The target was a DUF1844 domain-containing protein from Mesoaciditogaceae.

Target sequence: MMEEENKTDNSEEERSKIYLSPKELISLTFEIIEEKVWISMGLVSDTDGNLHRSKEDAKFLIDILLKMSEVMDQKFEKQEVLEIKNQLSNLQLNFVNQFKEQ

Starting minibinder: MTAREELKELRKQYTDLQKLVGFKIKQAEKLYKKNPKKHGEKLAMLLKGKEYIKNVYGALEDKVIKKVKKEDAQ

All structures and binding effects described here were inferred by computation, not observed in experiments.

## Design 1

Replacing binder Leu20 and Val21 with Phe and Lys66 with Arg produced far looser predicted binding than the starting design. On the first helix, Leu20 had rested against target Ile32, Glu35 and Lys36, and Val21 against target Ile32. Lys66 had no lasting contact. The variant could not be placed reliably, so crowding by the aromatic rings was only a possible explanation.

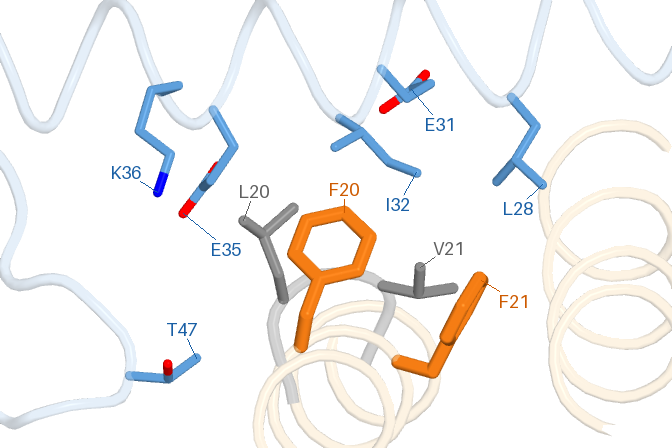
Leu20 to Phe and Val21 to Phe near target Ile32, Glu35 and Lys36, with old side chains gray, new ones orange and target residues blue. Throughout, dashed lines are the polar contacts of just the one model drawn; the description keeps to bonds found in a majority of the models.

## Design 2

There was reason to expect that Gln27 to Leu made binding neither stronger nor weaker. Gln27, on the first helix, had only grazed target Glu35, and leucine made no consistent contact, so little was at stake. Elsewhere, binder Glu51 and Asn55 gained hydrogen bonds to target Ser16 without evident benefit. The starting design remained the incumbent.

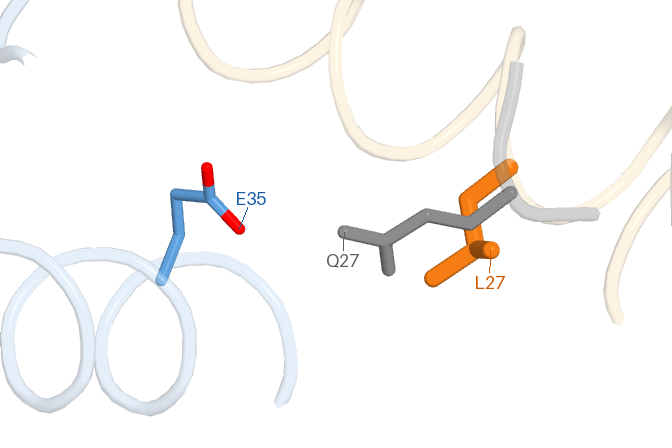
Gln27 to Leu near target Glu35.

## Design 3

With Lys24 to Arg, the binder's modelled association with the target seemed to improve. Lysine, on the first helix, had already formed salt bridges with target Glu31, Glu34 and Glu35. Arginine kept them and extended its packing to Glu34, probably because its broad guanidinium group suited the acidic cluster.

Binder Leu20 traded target Ile32 for Thr47, binder Phe23 settled against target Glu35, and binder Lys42 gained a hydrogen bond to target Gln87. This design became the incumbent.

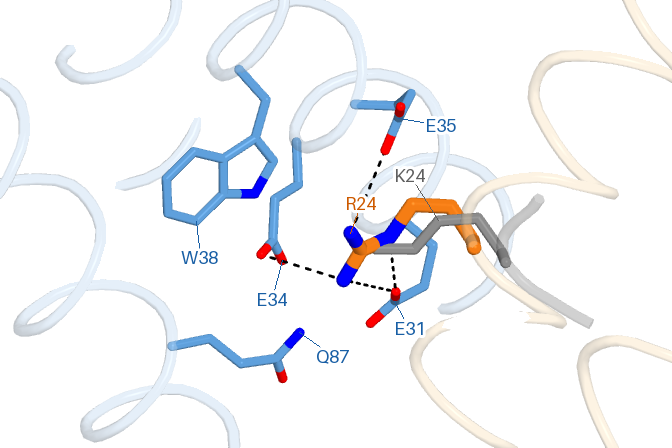
Lys24 to Arg beside target Glu31, Glu34 and Glu35.

## Design 4

Lys19 to Thr, Lys38 to Asp and Asn55 to Ile, when placed in the incumbent, shifted predicted binding very unfavorably. Position 19 still lay against target Thr47, and position 38 had no persistent contact in either form. On the second helix, Ile55 packed against target Ile18 but could not make asparagine's hydrogen bond to the backbone of target Ser16. That loss, or less positive charge facing an acidic target, may have mattered, but the contacts did not explain so large a drop.

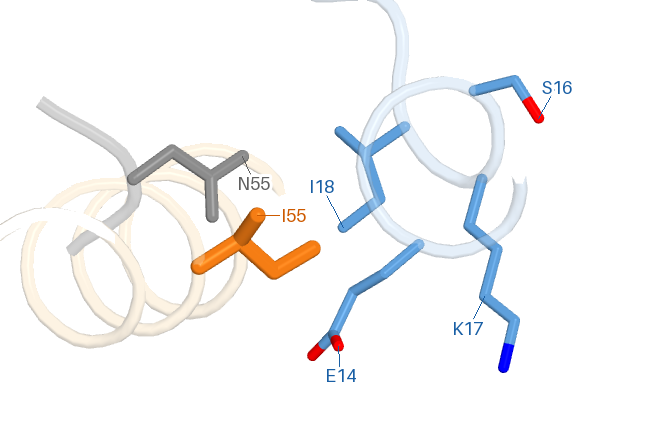
Asn55 to Ile near target Ser16 and Ile18.

## Design 5

The modelled replacements were Tyr14 to Phe, Phe23 to Arg and Lys42 to Arg, and they appeared to leave binding about the same. Position 14 stayed clear of the target. Arg23 retained packing on target Glu35 and added a salt bridge to it, along with hydrogen bonds to the backbone of target Ser45 and Asp46.

On the second helix, Arg42 kept only the salt bridge to target Glu31, giving up lysine's packing and its links to target Glu83 and Gln87. Binder Arg24 also lost its packing on target Glu34. Gains and losses may have cancelled, and the incumbent stayed.

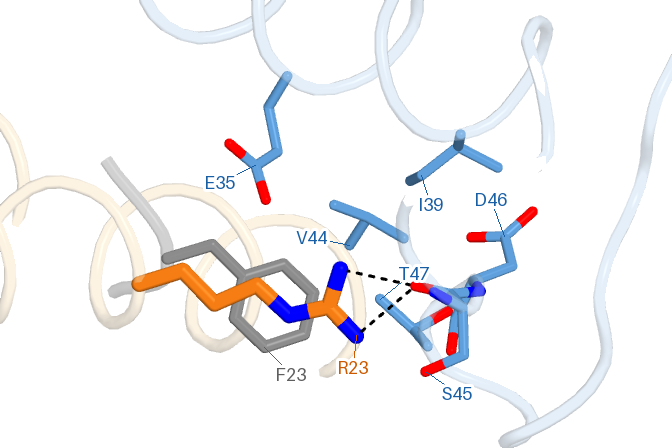
Phe23 to Arg near target Glu35, Ser45 and Asp46.

## Design 6

Predicted binding after Arg24 to Tyr, Lys42 to Tyr and Lys48 to Arg was far worse than the incumbent's. No dependable arrangement of the complex emerged. The tyrosines removed the charges that had paired with target Glu31, Glu34, Glu35 and Glu83, a plausible cause. Arg48 preserved charge, but may not have reproduced lysine's fit against target Ile18 and Leu20, its salt bridge to target Glu24 and its bond to the target Tyr19 backbone.

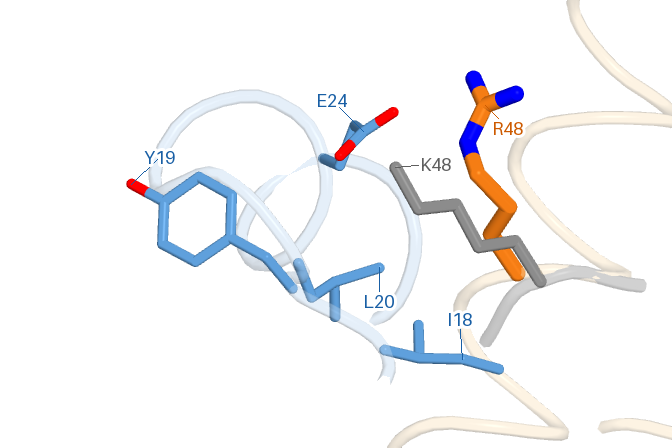
Lys48 to Arg, laid onto the earlier design's pose, near target Ile18, Tyr19, Leu20 and Glu24.

## Design 7

Phe23 to Arg, Met45 to Leu and Glu51 to Arg produced tighter predicted binding than the incumbent. Arg23 again paired with target Glu35 and bonded to the loop backbone at target Ser45 and Asp46, this time with binder Lys42 retained. Binder Lys19 gained a hydrogen bond to the target Thr47 backbone.

On the second helix, Leu45 kept methionine's packing on target Glu24 and Ser27 but not Leu28, while Arg51 only brushed target Ile18, where glutamate had packed. Arg23 looked the likeliest contributor, although it was never tested alone. All three replacements were carried forward.

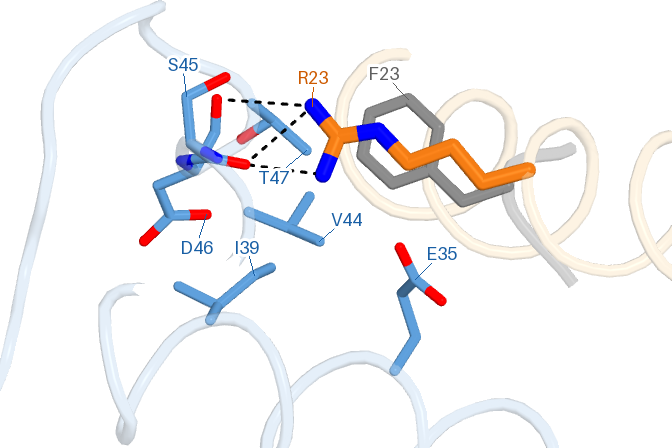
Phe23 to Arg beside target Glu35 and the loop from Val44 to Thr47.

## Design 8

There was reason to expect that Leu20 to Tyr, Lys42 to Tyr and Asn55 to Gln made binding much weaker. Tyr20 added packing on target Ile39 and hydrogen bonds to target Lys36 and Asp46. Tyr42 offered target Glu31 a hydrogen bond in place of a salt bridge, and Gln55 left target Arg15 for Lys17 and Ile18, bonding to the latter's backbone.

However, the binder moved. Its Arg24 no longer packed on target Glu31 and Glu35, and its Lys19 lost the bond to target Thr47. The new contacts apparently came at the expense of more valuable ones.

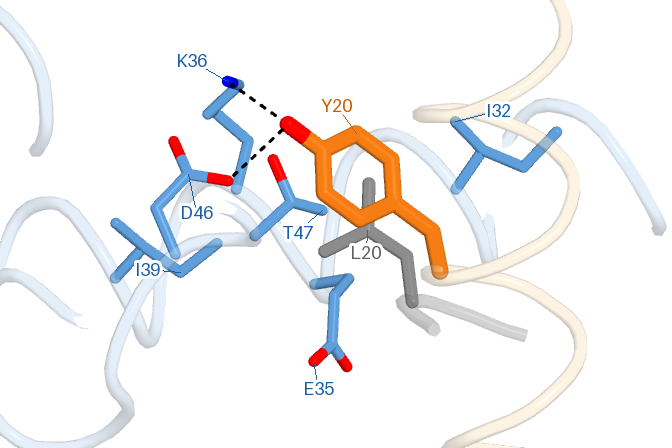
Leu20 to Tyr among target Glu35, Lys36, Ile39, Asp46 and Thr47.

## Design 9

With Asp16 to Ile, Arg23 to Ile and Lys38 to Arg, predicted association seemed to deteriorate sharply. Ile16 lost aspartate's hydrogen bond to target Thr47 and scarcely reached that residue. Ile23 still packed on target Glu35 but could supply neither a salt bridge nor side-chain bonds to the loop backbone. The binder shifted, and a new salt bridge from Arg38 to target Glu83 did not compensate. The result suggested that this target loop favored polar partners.

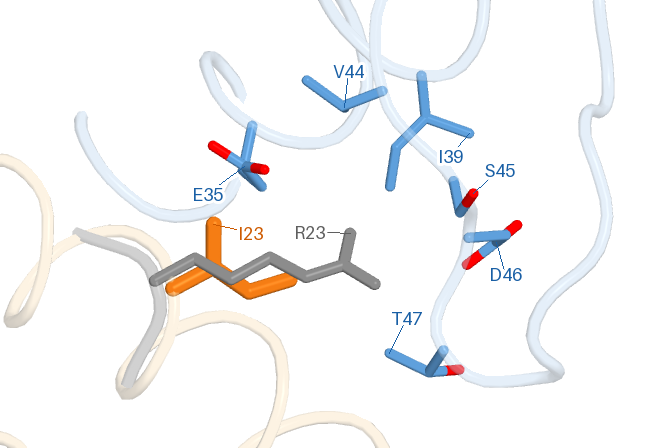
Arg23 to Ile near target Glu35, Ser45 and Asp46.

## Design 10

Arg51 to Leu, when placed in the incumbent, left predicted binding about where it was. Leucine packed against target Ile18, which arginine had only skimmed. The hydrophobic pairing was chemically reasonable but brought no clear gain alone, and it was not adopted at this point.

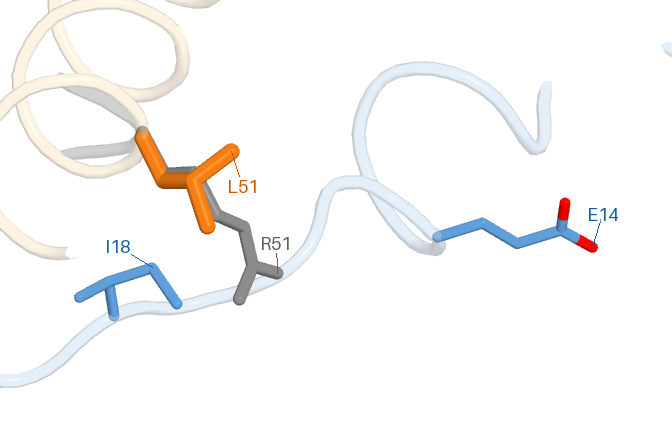
Arg51 to Leu near target Ile18.

## Design 11

The model carried Glu41 to Lys, Asn55 to Glu and Ala59 to Arg, which together appeared to impair binding. Lys41 removed a like-charge approach to target Glu80 but found no partner. Glu55 gave up asparagine's packing on target Arg15 and only grazed target Ser16 and Ile18, while Arg59 lost alanine's faint contact with that arginine. The binder shifted, losing the salt bridge from its Asp62 to target Arg15 and the packing of its Arg24 on target Glu34. Repulsion between binder Arg59 and target Arg15 may have contributed.

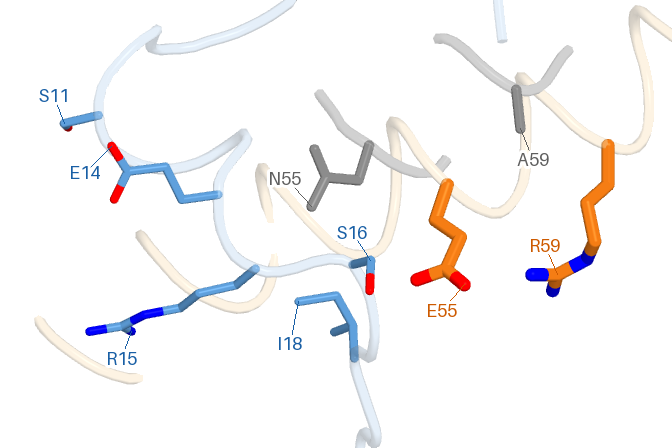
Asn55 to Glu and Ala59 to Arg near target Arg15, Ser16 and Ile18.

## Design 12

After Leu17 to Asn, Leu20 to Val and Leu46 to His, predicted binding was far worse than the incumbent's. Leu17 had covered target Ile32, Leu20 had lain against target Glu35, Lys36 and Thr47, and Leu46, on the second helix, had packed on target Glu31. The variant had no trustworthy placement. Smaller or more polar side chains plausibly eroded this packing, though their individual effects could not be separated.

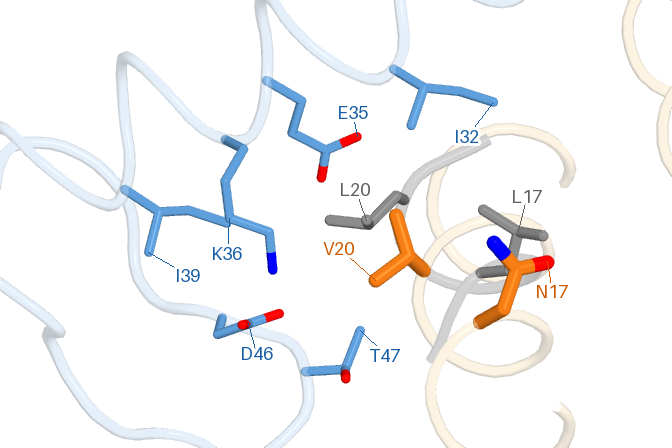
Leu20 to Val and Leu17 to Asn near target Ile32, Glu35, Lys36 and Thr47.

## Design 13

Arg51 to Leu, Asn55 to Asp and Asp62 to Glu, compared with the incumbent, produced tighter predicted binding. Leu51 again packed on target Ile18. Asp55 exchanged packing on target Arg15 for a hydrogen bond to the target Ile18 backbone, while Glu62 lost the salt bridge to that arginine.

Since Leu51 alone had been neutral, the gain presumably required at least one of the other replacements. Asp55 was a reasonable candidate, although Gln55 had bonded to the same backbone in the much weaker prediction for design 8. All three were kept.

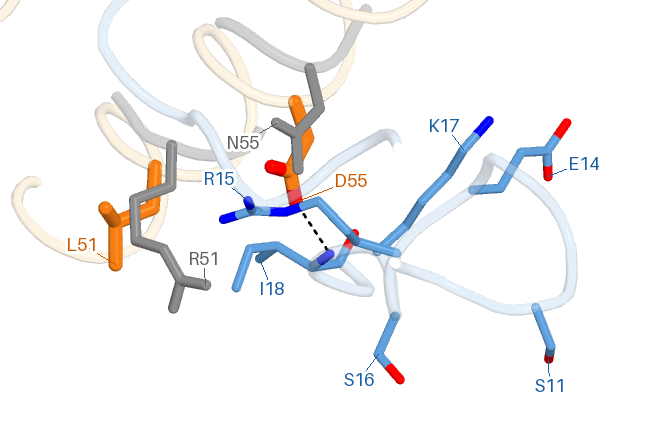
Asn55 to Asp and Arg51 to Leu near target Arg15, Lys17 and Ile18.

## Design 14

There was reason to expect that Asp55 to Gly, Glu62 to Gln and Ile65 to Arg made binding weaker. Positions 62 and 65 had no sustained target contact before or after. Gly55 lost the bond to the target Ile18 backbone and may also have loosened the second helix, since glycine forms helices poorly. This supported a role for Asp55 without isolating it.

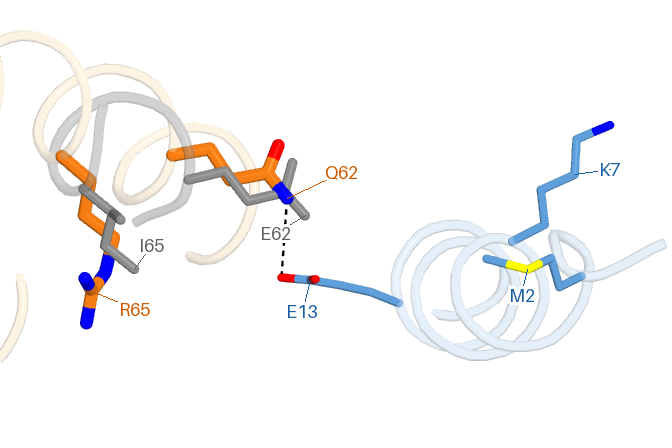
Glu62 to Gln and Ile65 to Arg, shown with target Met2, Lys7 and Glu13.

## Design 15

With Arg11 to Ile, Arg24 to His and Leu45 to Asn, modelled association seemed to deteriorate severely, and the binder's position became uncertain. Arg11 had packed on target Met2, and Leu45 on target Glu24 and Ser27. Histidine, shorter than arginine and mostly uncharged, was unlikely to sustain the salt bridges to target Glu31, Glu34 and Glu35. As in design 6, the loss of Arg24 was a leading suspect among several changes.

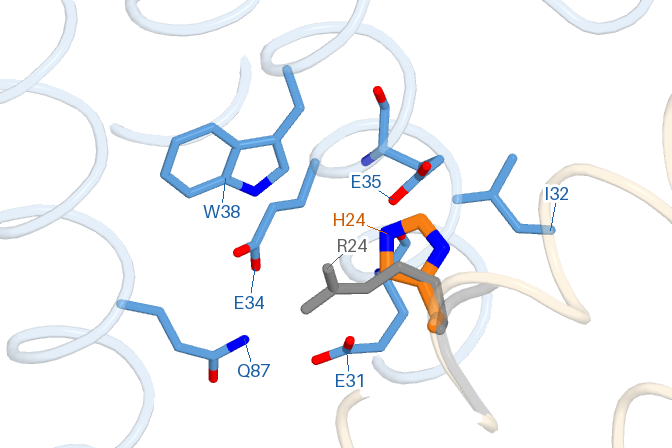
Arg24 to His, laid onto the earlier design's pose, near target Glu31, Glu34 and Glu35.

## Design 16

Thr15 to Met, Gln27 to Lys and Lys54 to Ser, when placed in the incumbent, shifted predicted binding favorably. Position 15 remained off the interface. Lys27 formed a salt bridge with target Glu35, which the neutral leucine of design 2 could not offer. Ser54 gave up lysine's packing and salt bridge with target Glu4, yet binder Asp55 gained a bond to the target Lys17 backbone, and binder Glu62 packed and paired with target Arg15. Either the added charge pairing or the adjustment along the second helix could have helped. All three replacements were kept.

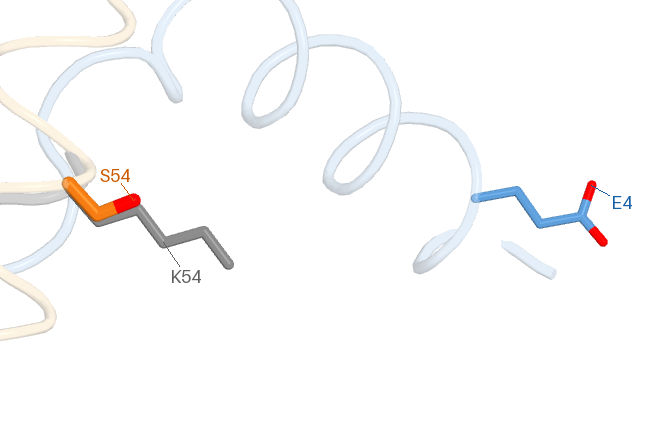
Lys54 to Ser near target Glu4.

## What the predictions favored

Design 16 was the best overall, with a confidently modelled interface and far better predicted binding than the start.

Final sequence: MTAREELKELRKQYMDLQKLVGRRIKKAEKLYKKNPKKHGEKLALLLKGKLYISDVYGALEEKVIKKVKKEDAQ

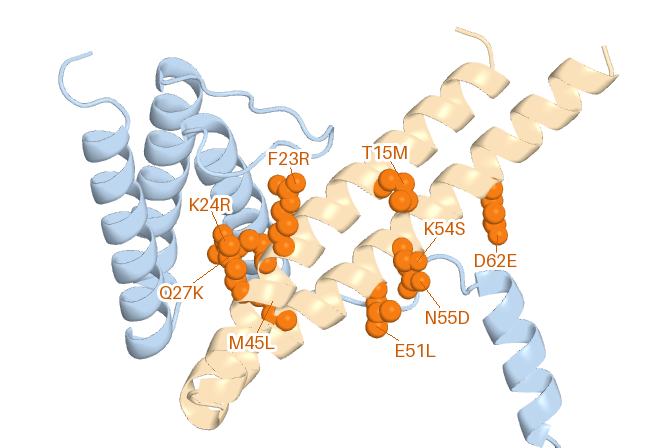
The final complex, with the target pale blue, the binder pale orange and side chains that differ from the start as orange spheres.

The predictions favored long, positive side chains facing target Glu31, Glu34 and Glu35. Binder Arg24, the only improvement isolated by a single replacement, was supported by Arg23, Lys27 and Lys42. Binder Asp16, Lys19 and Arg23 supplied hydrogen bonds to the target loop from Ser45 to Thr47, and binder Leu17, Leu20, Val21, Leu45 and Leu46 provided aliphatic packing along the target helix.

At the target's N-terminal loop, the favored arrangement had binder Lys48 bonding to the Tyr19 backbone and pairing with nearby Glu24, binder Leu51 and Tyr52 covering Ile18, a short polar Asp55 meeting the backbone, and binder Glu62 facing Arg15.

The modelled results argued against aromatic replacements at binder positions 20, 21 and 42, smaller or polar substitutes for the packing leucines, removing the charge at 24, and stripping polar groups from 16, 23 or 55. These cautions came from combined replacements, so each remained tentative. Added contacts were not enough when they displaced the binder from its established ones.